The target is a HxlR family DNA-binding transcriptional regulator from Bacteroidota.

Target sequence: MHLIHSEKCGVRRAMMLIGSKWKMVLIGCLKDGMQRYGELKRSIPDISEKMLIQELKDLVEAGLVEKTSYPEVPPRVEYRLTEKGQKAIPVWEMVERFGCDYL

Starting nanobody, numbered sequentially along the chain: EVQLVESGGGLVQTGGSLRLSCTASGSLSDVDVMGWYRQVPGTQYELVAGIYDGGRTKYEDSVKGRFTISRDNAKNTLYLQMNSLKPEDTGMYYCAGLFEGEDETSWGQGTQVTVSS

Computed backbone of the complex, before any changes:
């Protein structure tokens, strides 16, 4: 029982979390394992740095991406999908197929 | 680009204390991981003390209990309080950090710490 016209609608709830131009693209970049900031930037050359920073912050805040800092030599930061974020991979696959097959 | 400037190094006798300061041109609230590193000539850099993940700290075993890392976000300054100094602590000390939106670590120029017998 899904109420399309209410804020409890599953589609509306999902789109509030992942309904930006770049969030599903970033989920795709992270689906096969962790990435560093520079790797993400190189994977999406047309995203602005300001937008990449904000999109990653939003995904971390939503609990879909985990950011881990390592005080090593040199220091590094890694991004990866959380367990919750991994549940978005099938959604990413369907979005990609739709884009590739019909658009 | 973030610039880091260290100060507070110098010559001190065994058992003495020094406080290192590292002032950043950018906000420390935008740093993901930051710390103090040292190099004895002819060796690799080693982590002395780091701050990461919103305030968690990590120390090299040989300095644990003697050194304390801290920061003052209002002054954009990272500190290293070094107590009970030993000749083995002699080296060039660098402040380094990975700031939000940077691919590469920002490093300071270094400050020399020399502990005499």
């Amino acid at each position: 029982m899904h109420l399309i016209h209410s804020e409890k609608c599953g589609v509306r709830r999902a789109m509030m979390l992942i309904g930006s131009k770049w969030k599903m693209v970033l989920i795709g970049c992270l689906k096969d394992g962790m990435q560093r900031y520079g790797e993400l930037k190189r994977s999406i050359p047309d995203i602005s740095e300001k937008m990449l920073i904000q999109e990653l912050k939003d995904l971390v805040e939503a609990g879909l991406v985990e950011k881990t800092s390592y005080p090593e030599v040199p220091p590094r930061v890694e991004y990866r999908l959380t367990e919750k974020g991994q549940k978005a991979i099938p959604v990413w696959e369907m979005v990609e197929r739709f884009g590739c097959d019909y658009l | 680009e973030v610039q880091l400037v260290e100060s507070g190094g110098g010559l001190v006798q065994t058992g003495g204390s020094l406080r290192l300061s590292c002032t950043a041109s950018g906000s420390l609230s935008d740093v993901d991981v930051m710390g103090w590193y040292r190099q004895v000539p002819g060796t690799q850099y080693e982590l002395v003390a780091g701050i990461y993940d919103g305030g968690r700290t990590k120390y090299e075993d040989s300095v644990k209990g003697r050194f304390t890392i801290s920061r003052d976000n209002a002054k954009n300054t990272l500190y290293l309080q070094m107590n009970s100094l030993k000749p083995e602590d002699t080296g060039m000390y660098y402040c380094a950090g990975l700031f939000e939106g940077e691919d590469e670590t920002s490093w300071g120029q270094g400050t020399q710490v020399t502990v005499s017998s």

All structures and binding changes here come from computational prediction, and none was measured experimentally.

## Candidate 1

The edit is Asp32 to Ala, in the binder's CDR1. Asp32 forms a salt bridge with target Lys67, packs against Val77 and hydrogen-bonds to Ser69 through its backbone. Predicted affinity decreases, and the complex cannot be modelled reliably. Alanine cannot pair with Lys67, which probably matters because no other binder residue does so here. The starting design remains the current lead.

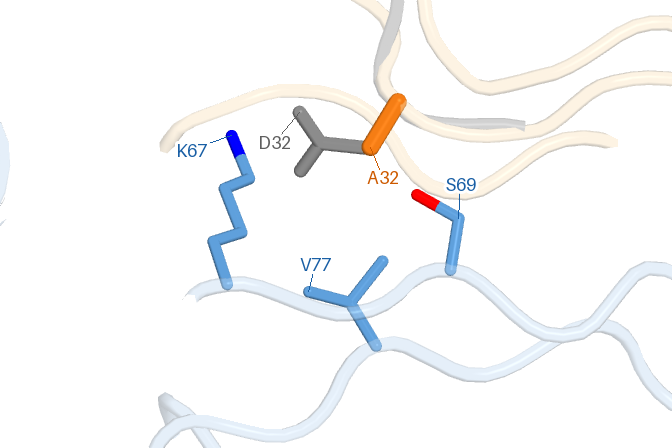
Asp32 to Ala near Lys67, Ser69 and Val77, with the old side chain gray, the new one orange and target residues blue. Each close-up shows one of several predicted models, with close polar atoms joined by dashes; only those that persist from model to model count as bonds in the text.

## Candidate 2

In CDR2, Asp53 goes to Phe and Lys58 to Gly. Asp53 hydrogen-bonds to target Ser69, and Lys58 lies against Pro71. The pair is computed to be unfavorable, with an uncertain binding mode. Phenylalanine has no polar group and glycine no side chain, so either loss could be responsible.

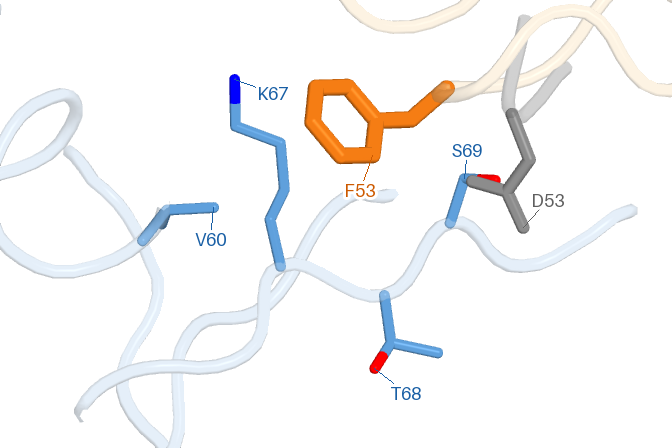
Asp53 to Phe, with target Lys67, Thr68 and Ser69.

## Candidate 3

The edits are Val33 to Asp in CDR1, with Gly97 to Lys and Glu100 to Asp in CDR3. Val33 contacts target Pro71 and Pro75, Gly97 grazes Pro75, and Glu100 touches Ile53 and pairs with Lys57. Predicted affinity decreases, and no dependable pose emerges. Charges beside nonpolar prolines may be costly, as may the shorter reach of Asp100.

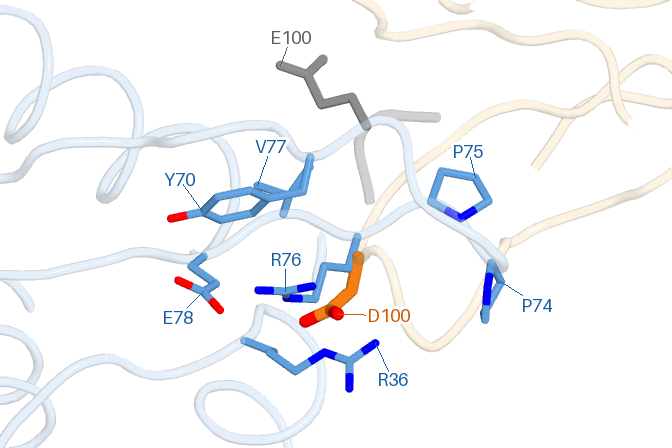
Glu100 to Asp, laid onto the earlier design's pose, with target residues including Arg76, Val77 and Glu78.

## Candidate 4

This candidate combines Tyr52 to Asn, Asp53 to Gly and Leu98 to Arg. Tyr52 rests on target Ser69 and Pro71, Asp53 bonds to Ser69, and Leu98, in CDR3, meets Arg76 and Val77. The set is predicted to be deleterious and leaves the binder's placement unclear. Possible causes include the lost Asp53 hydrogen bonds and a positive charge beside target Arg76.

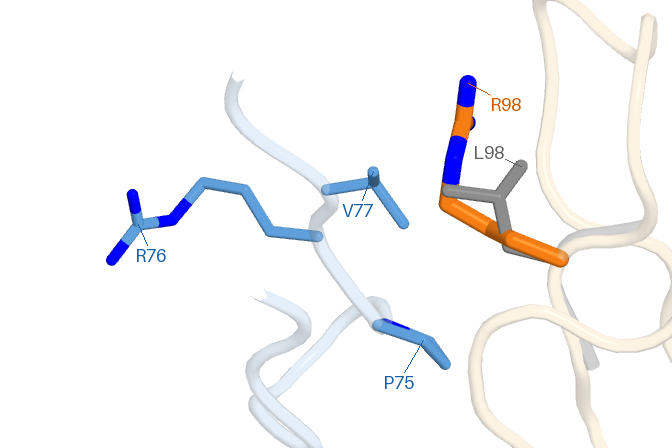
Leu98 to Arg, with target Pro75, Arg76 and Val77.

## Candidate 5

The edit is Gly101 to Phe, in CDR3, where the glycine only brushes target Tyr37, Glu49 and Ile53. Predicted affinity increases, making this the current lead. Phe101 packs against target Tyr37, Ile53, Leu56 and Lys57, probably covering hydrophobic surface that glycine leaves open. Binder Glu100 also shifts, leaving Ile53 and Lys57 for a salt bridge with Lys67.

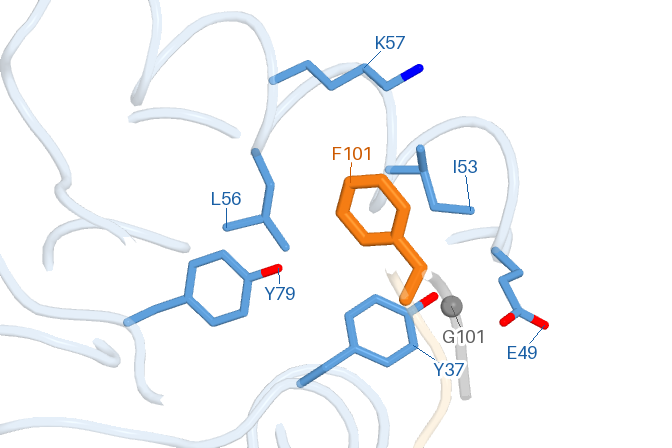
Gly101 to Phe, with target Tyr37, Ile53, Leu56 and Lys57 among the residues drawn.

## Candidate 6

Tyr52 goes to Thr, Leu98 to Tyr and Glu102 to Gln. In the current lead, Tyr52 touches target Pro71, Leu98 lies along Pro75, Arg76 and Val77, and Glu102 has no lasting partner. The combination is computed to be strongly unfavorable. With no trustworthy pose, the contacts cannot show which edit is responsible.

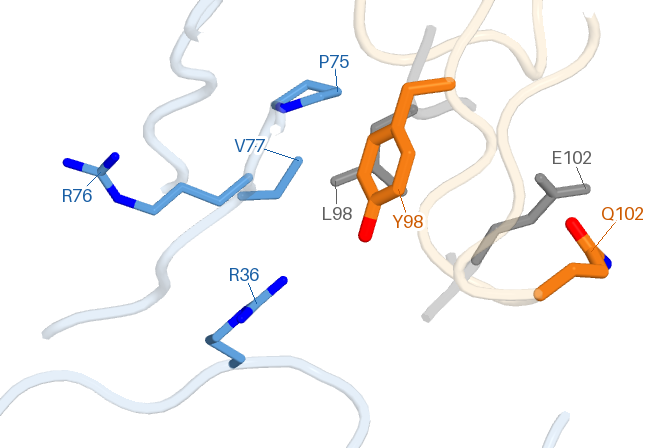
Leu98 to Tyr and Glu102 to Gln, with target Arg36, Pro75, Arg76 and Val77.

## Candidate 7

The edit is Tyr52 to Glu, replacing the CDR2 ring that sits against target Pro71. It is predicted to be deleterious. Glu52 only skims target Ser69, and binder Asp53 loses a hydrogen bond to that serine. A second acid next to Asp53, with no salt bridge of its own, may be a poor exchange for the ring.

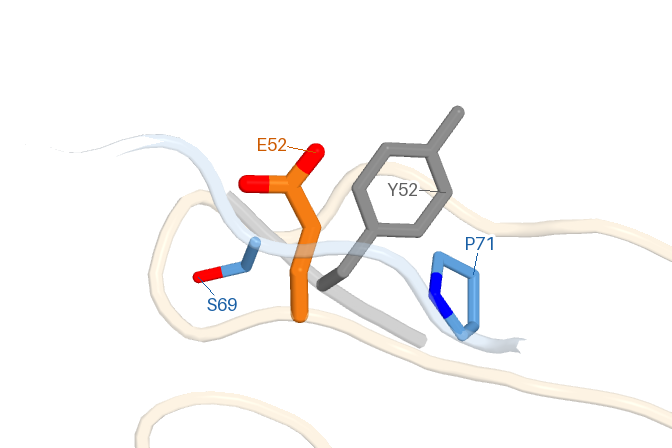
Tyr52 to Glu, with target Ser69 and Pro71.

## Candidate 8

The edits are Tyr52 to Thr, Leu98 to Tyr and Asp103 to Glu. Tyr52 contacts target Pro71, Leu98 covers Pro75 to Val77, and Asp103, in CDR3, hydrogen-bonds to the backbone of Gly38. Predicted affinity decreases, and the pose is again unresolved. This candidate shares Thr52 and Tyr98 with candidate 6, but the comparison separates neither.

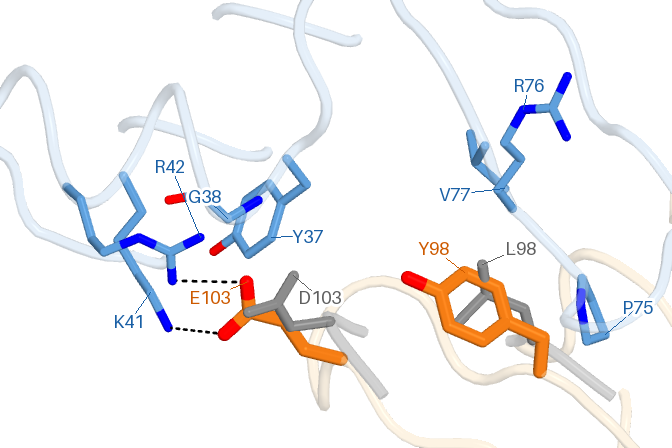
Asp103 to Glu and Leu98 to Tyr, with target Gly38, Lys41, Arg42 and Pro75 to Val77.

## Candidate 9

Tyr52 goes to Thr and Asp103 to Glu, changing the residues that touch target Pro71 and Gly38. The pair is computed to be favorable and is carried forward. Glu103 forms salt bridges with target Lys41 and Arg42, plausibly thanks to its extra methylene. Thr52 settles against Ser69, while binder Asp53 loses a hydrogen bond there. The two edits share the credit. Candidate 8 differs only by Tyr98, so that tyrosine is predicted to be deleterious in this background.

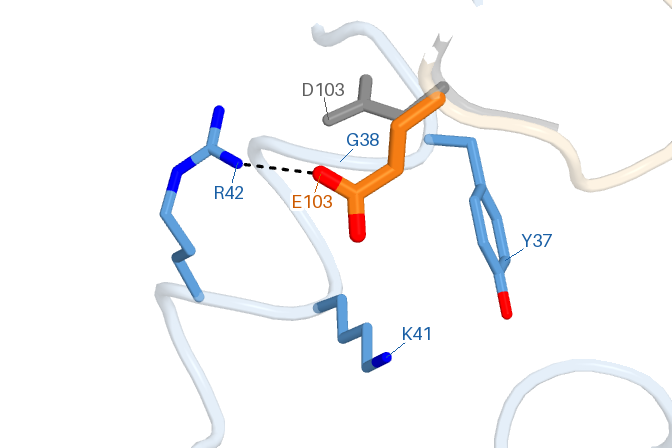
Asp103 to Glu, with target Tyr37, Gly38, Lys41 and Arg42.

## Candidate 10

In CDR3, Gly97 goes to Ile and Leu98 to Tyr. Gly97 makes slight contact with target Pro75, and Leu98 packs along Pro75 to Val77. Predicted affinity decreases sharply, with no convincing placement of the binder. Enlarging two adjacent residues may crowd the target's loop or reshape CDR3.

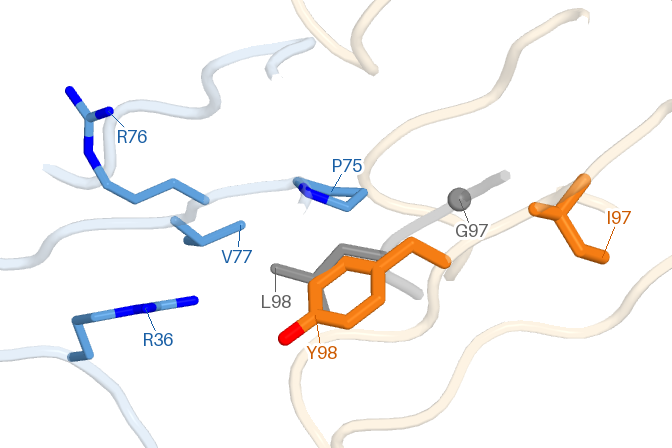
Gly97 to Ile and Leu98 to Tyr, with target Arg36, Pro75, Arg76 and Val77.

## Candidate 11

The edits are Thr57 to Ile in CDR2 and Phe99 to Trp in CDR3. Neither old residue touches the target consistently. Together they are predicted to be beneficial, and both enter the current lead. The new side chains also make no lasting target contact, though binder Asp53 regains its hydrogen bond to Ser69. The effect may be indirect, since their own contacts do not explain it.

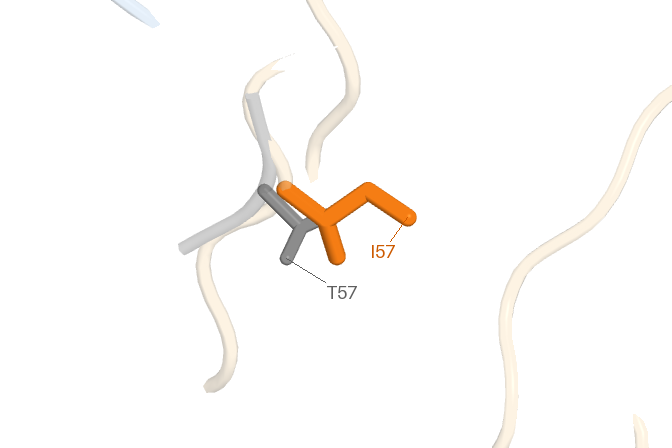
Thr57 to Ile, with no target residue close enough to be drawn.

## Candidate 12

Asp32 goes to Ser, Ile51 to Gln and Leu98 to Tyr. Asp32 pairs with target Lys67 and touches Ser69 and Val77, Ile51 in CDR2 has no regular partner, and Leu98 lines Pro75 to Val77. Predicted affinity increases, and all three are kept.

Tyr98 contacts the same residues as leucine, Ser32 only grazes Ser69 and Val77, and Gln51 stays off the target. Binder Lys58 gains a salt bridge with target Glu72, and Val33 reaches Tyr70. The binder's framework Tyr37 moves its hydrogen bond from the backbone of target Glu72 to that of Pro71, while Phe101 leaves Lys57. This small rearrangement may be what accommodates Tyr98. Asp32 is perhaps dispensable now that Glu100 and Asp53 pair with Lys67.

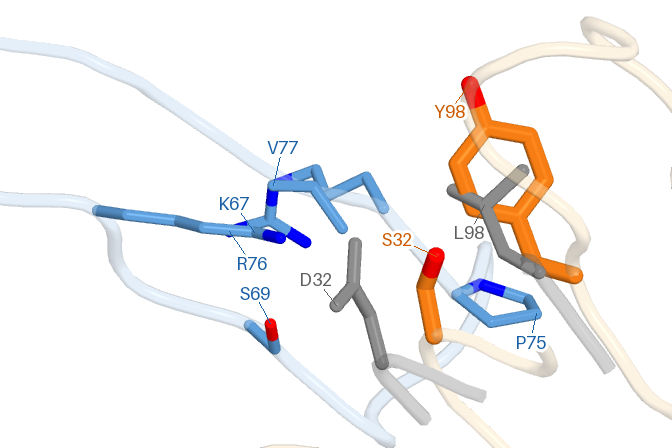
Leu98 to Tyr and Asp32 to Ser, with target Lys67, Ser69 and Pro75 to Val77.

## Candidate 13

The edits are Gln51 to Ile, Tyr98 to Phe and Phe101 to Gly. Gln51 has no stable target contact, Tyr98 spans target Pro75 to Val77, and Phe101 covers target Tyr37 and Ile53. The set is computed to be strongly unfavorable, and the pose becomes doubtful. Candidate 5 suggests that losing the Phe101 ring contributes, though the other edits may too.

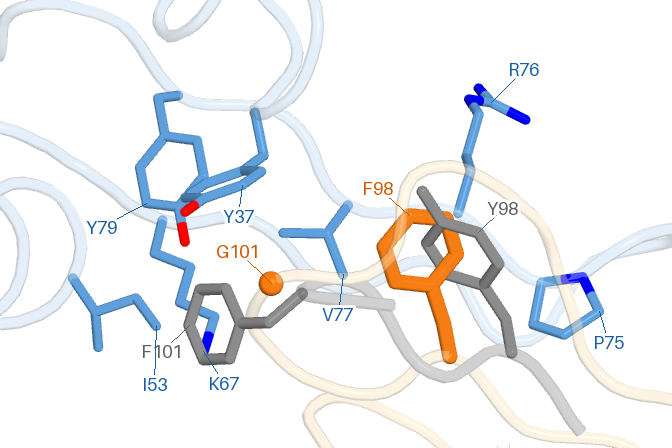
Tyr98 to Phe and Phe101 to Gly, with target Tyr37, Ile53 and Pro75 to Val77.

## Candidate 14

Gly50 goes to Ala, Thr52 to Arg and Phe101 to Lys. Gly50, in CDR2, lightly touches target Pro71, Thr52 meets Ser69, and Phe101 sits on target Tyr37 and Ile53. Predicted affinity decreases markedly, and no reliable complex results. Lysine probably suits that hydrophobic patch poorly, and the larger CDR2 residues may add crowding.

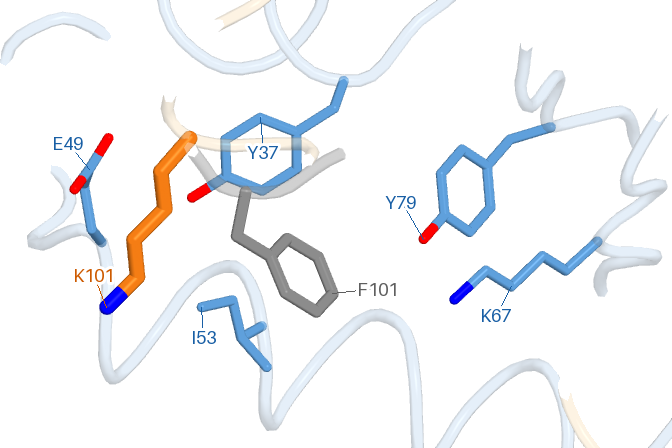
Phe101 to Lys, with target Tyr37, Glu49, Ile53, Lys67 and Tyr79.

## Candidate 15

The edits are Lys58 to Arg and Tyr98 to Lys. Lys58 touches target Pro71 and pairs with Glu72, while Tyr98 rests on Pro75 to Val77. The pair is predicted to be strongly deleterious. Arg58 keeps Pro71 but loses the salt bridge, and Lys98 contacts the same three residues, bringing a positive charge near Arg76. Either could outweigh the hydrogen bonds that binder Ser32 gains to Lys67 and Ser69.

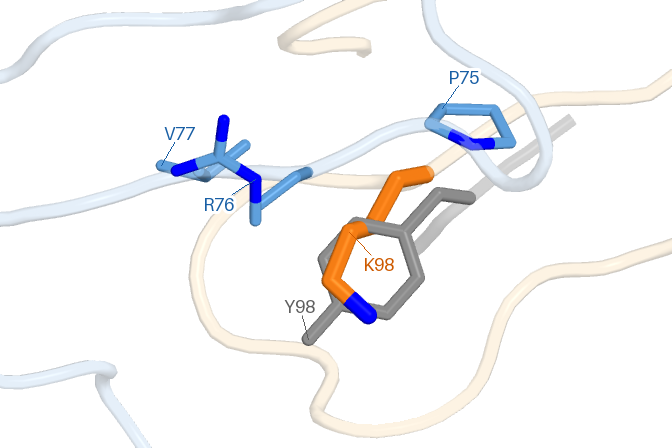
Tyr98 to Lys, with target Pro75, Arg76 and Val77.

## Candidate 16

Asp53 goes to Val and Tyr98 to Trp. Asp53 pairs with target Lys67 and hydrogen-bonds to Ser69, and Tyr98 lies over Pro75 to Val77. Predicted affinity decreases steeply, leaving the binding mode undetermined. Valine can make neither polar interaction, and tryptophan may be too bulky.

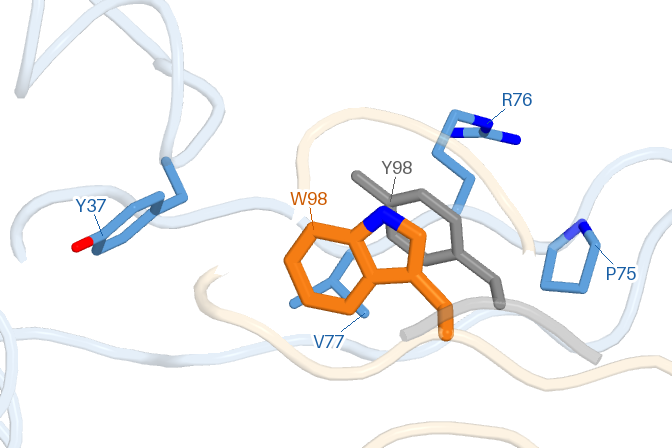
Tyr98 to Trp, with target Tyr37, Pro75, Arg76 and Val77.

## What the predictions favor

Candidate 12 is the best design overall, with a confidently modelled interface and a predicted affinity far above the start. It carries Ser32, Gln51, Thr52, Ile57, Tyr98, Trp99, Phe101 and Glu103.

Final sequence: EVQLVESGGGLVQTGGSLRLSCTASGSLSDVSVMGWYRQVPGTQYELVAGQTDGGRIKYEDSVKGRFTISRDNAKNTLYLQMNSLKPEDTGMYYCAGYWEFEEETSWGQGTQVTVSS

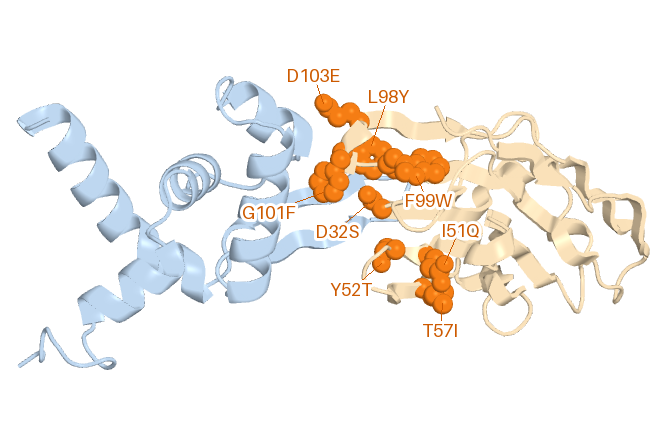
The final complex, with the target pale blue, the binder pale orange and side chains that differ from the start as orange spheres.

The predictions favor an aromatic side chain at binder position 101, against target Tyr37 and Ile53, the only gain traced to a single edit. They also favor acids facing the target's basic residues: Glu103 at Lys41 and Arg42, and Asp53 and Glu100 at Lys67, with hydrogen bonds to Ser69 and Tyr79 respectively. Binder Lys58 supplies the opposite charge for target Glu72.

The target's proline-rich loop and flanking strands are met mostly by uncharged side chains, from binder Val33, Tyr37, Leu47, Thr52 and position 98. Leucine serves at 98, while tyrosine succeeds only in the background containing Ser32, Gln51, Ile57 and Trp99.

The predictions disfavor Glu52, and Ala32 while Lys67 has no other partner. On weaker evidence from combined edits, they also argue against replacing Asp53, enlarging Gly97, or placing a positive charge at 98 or 101.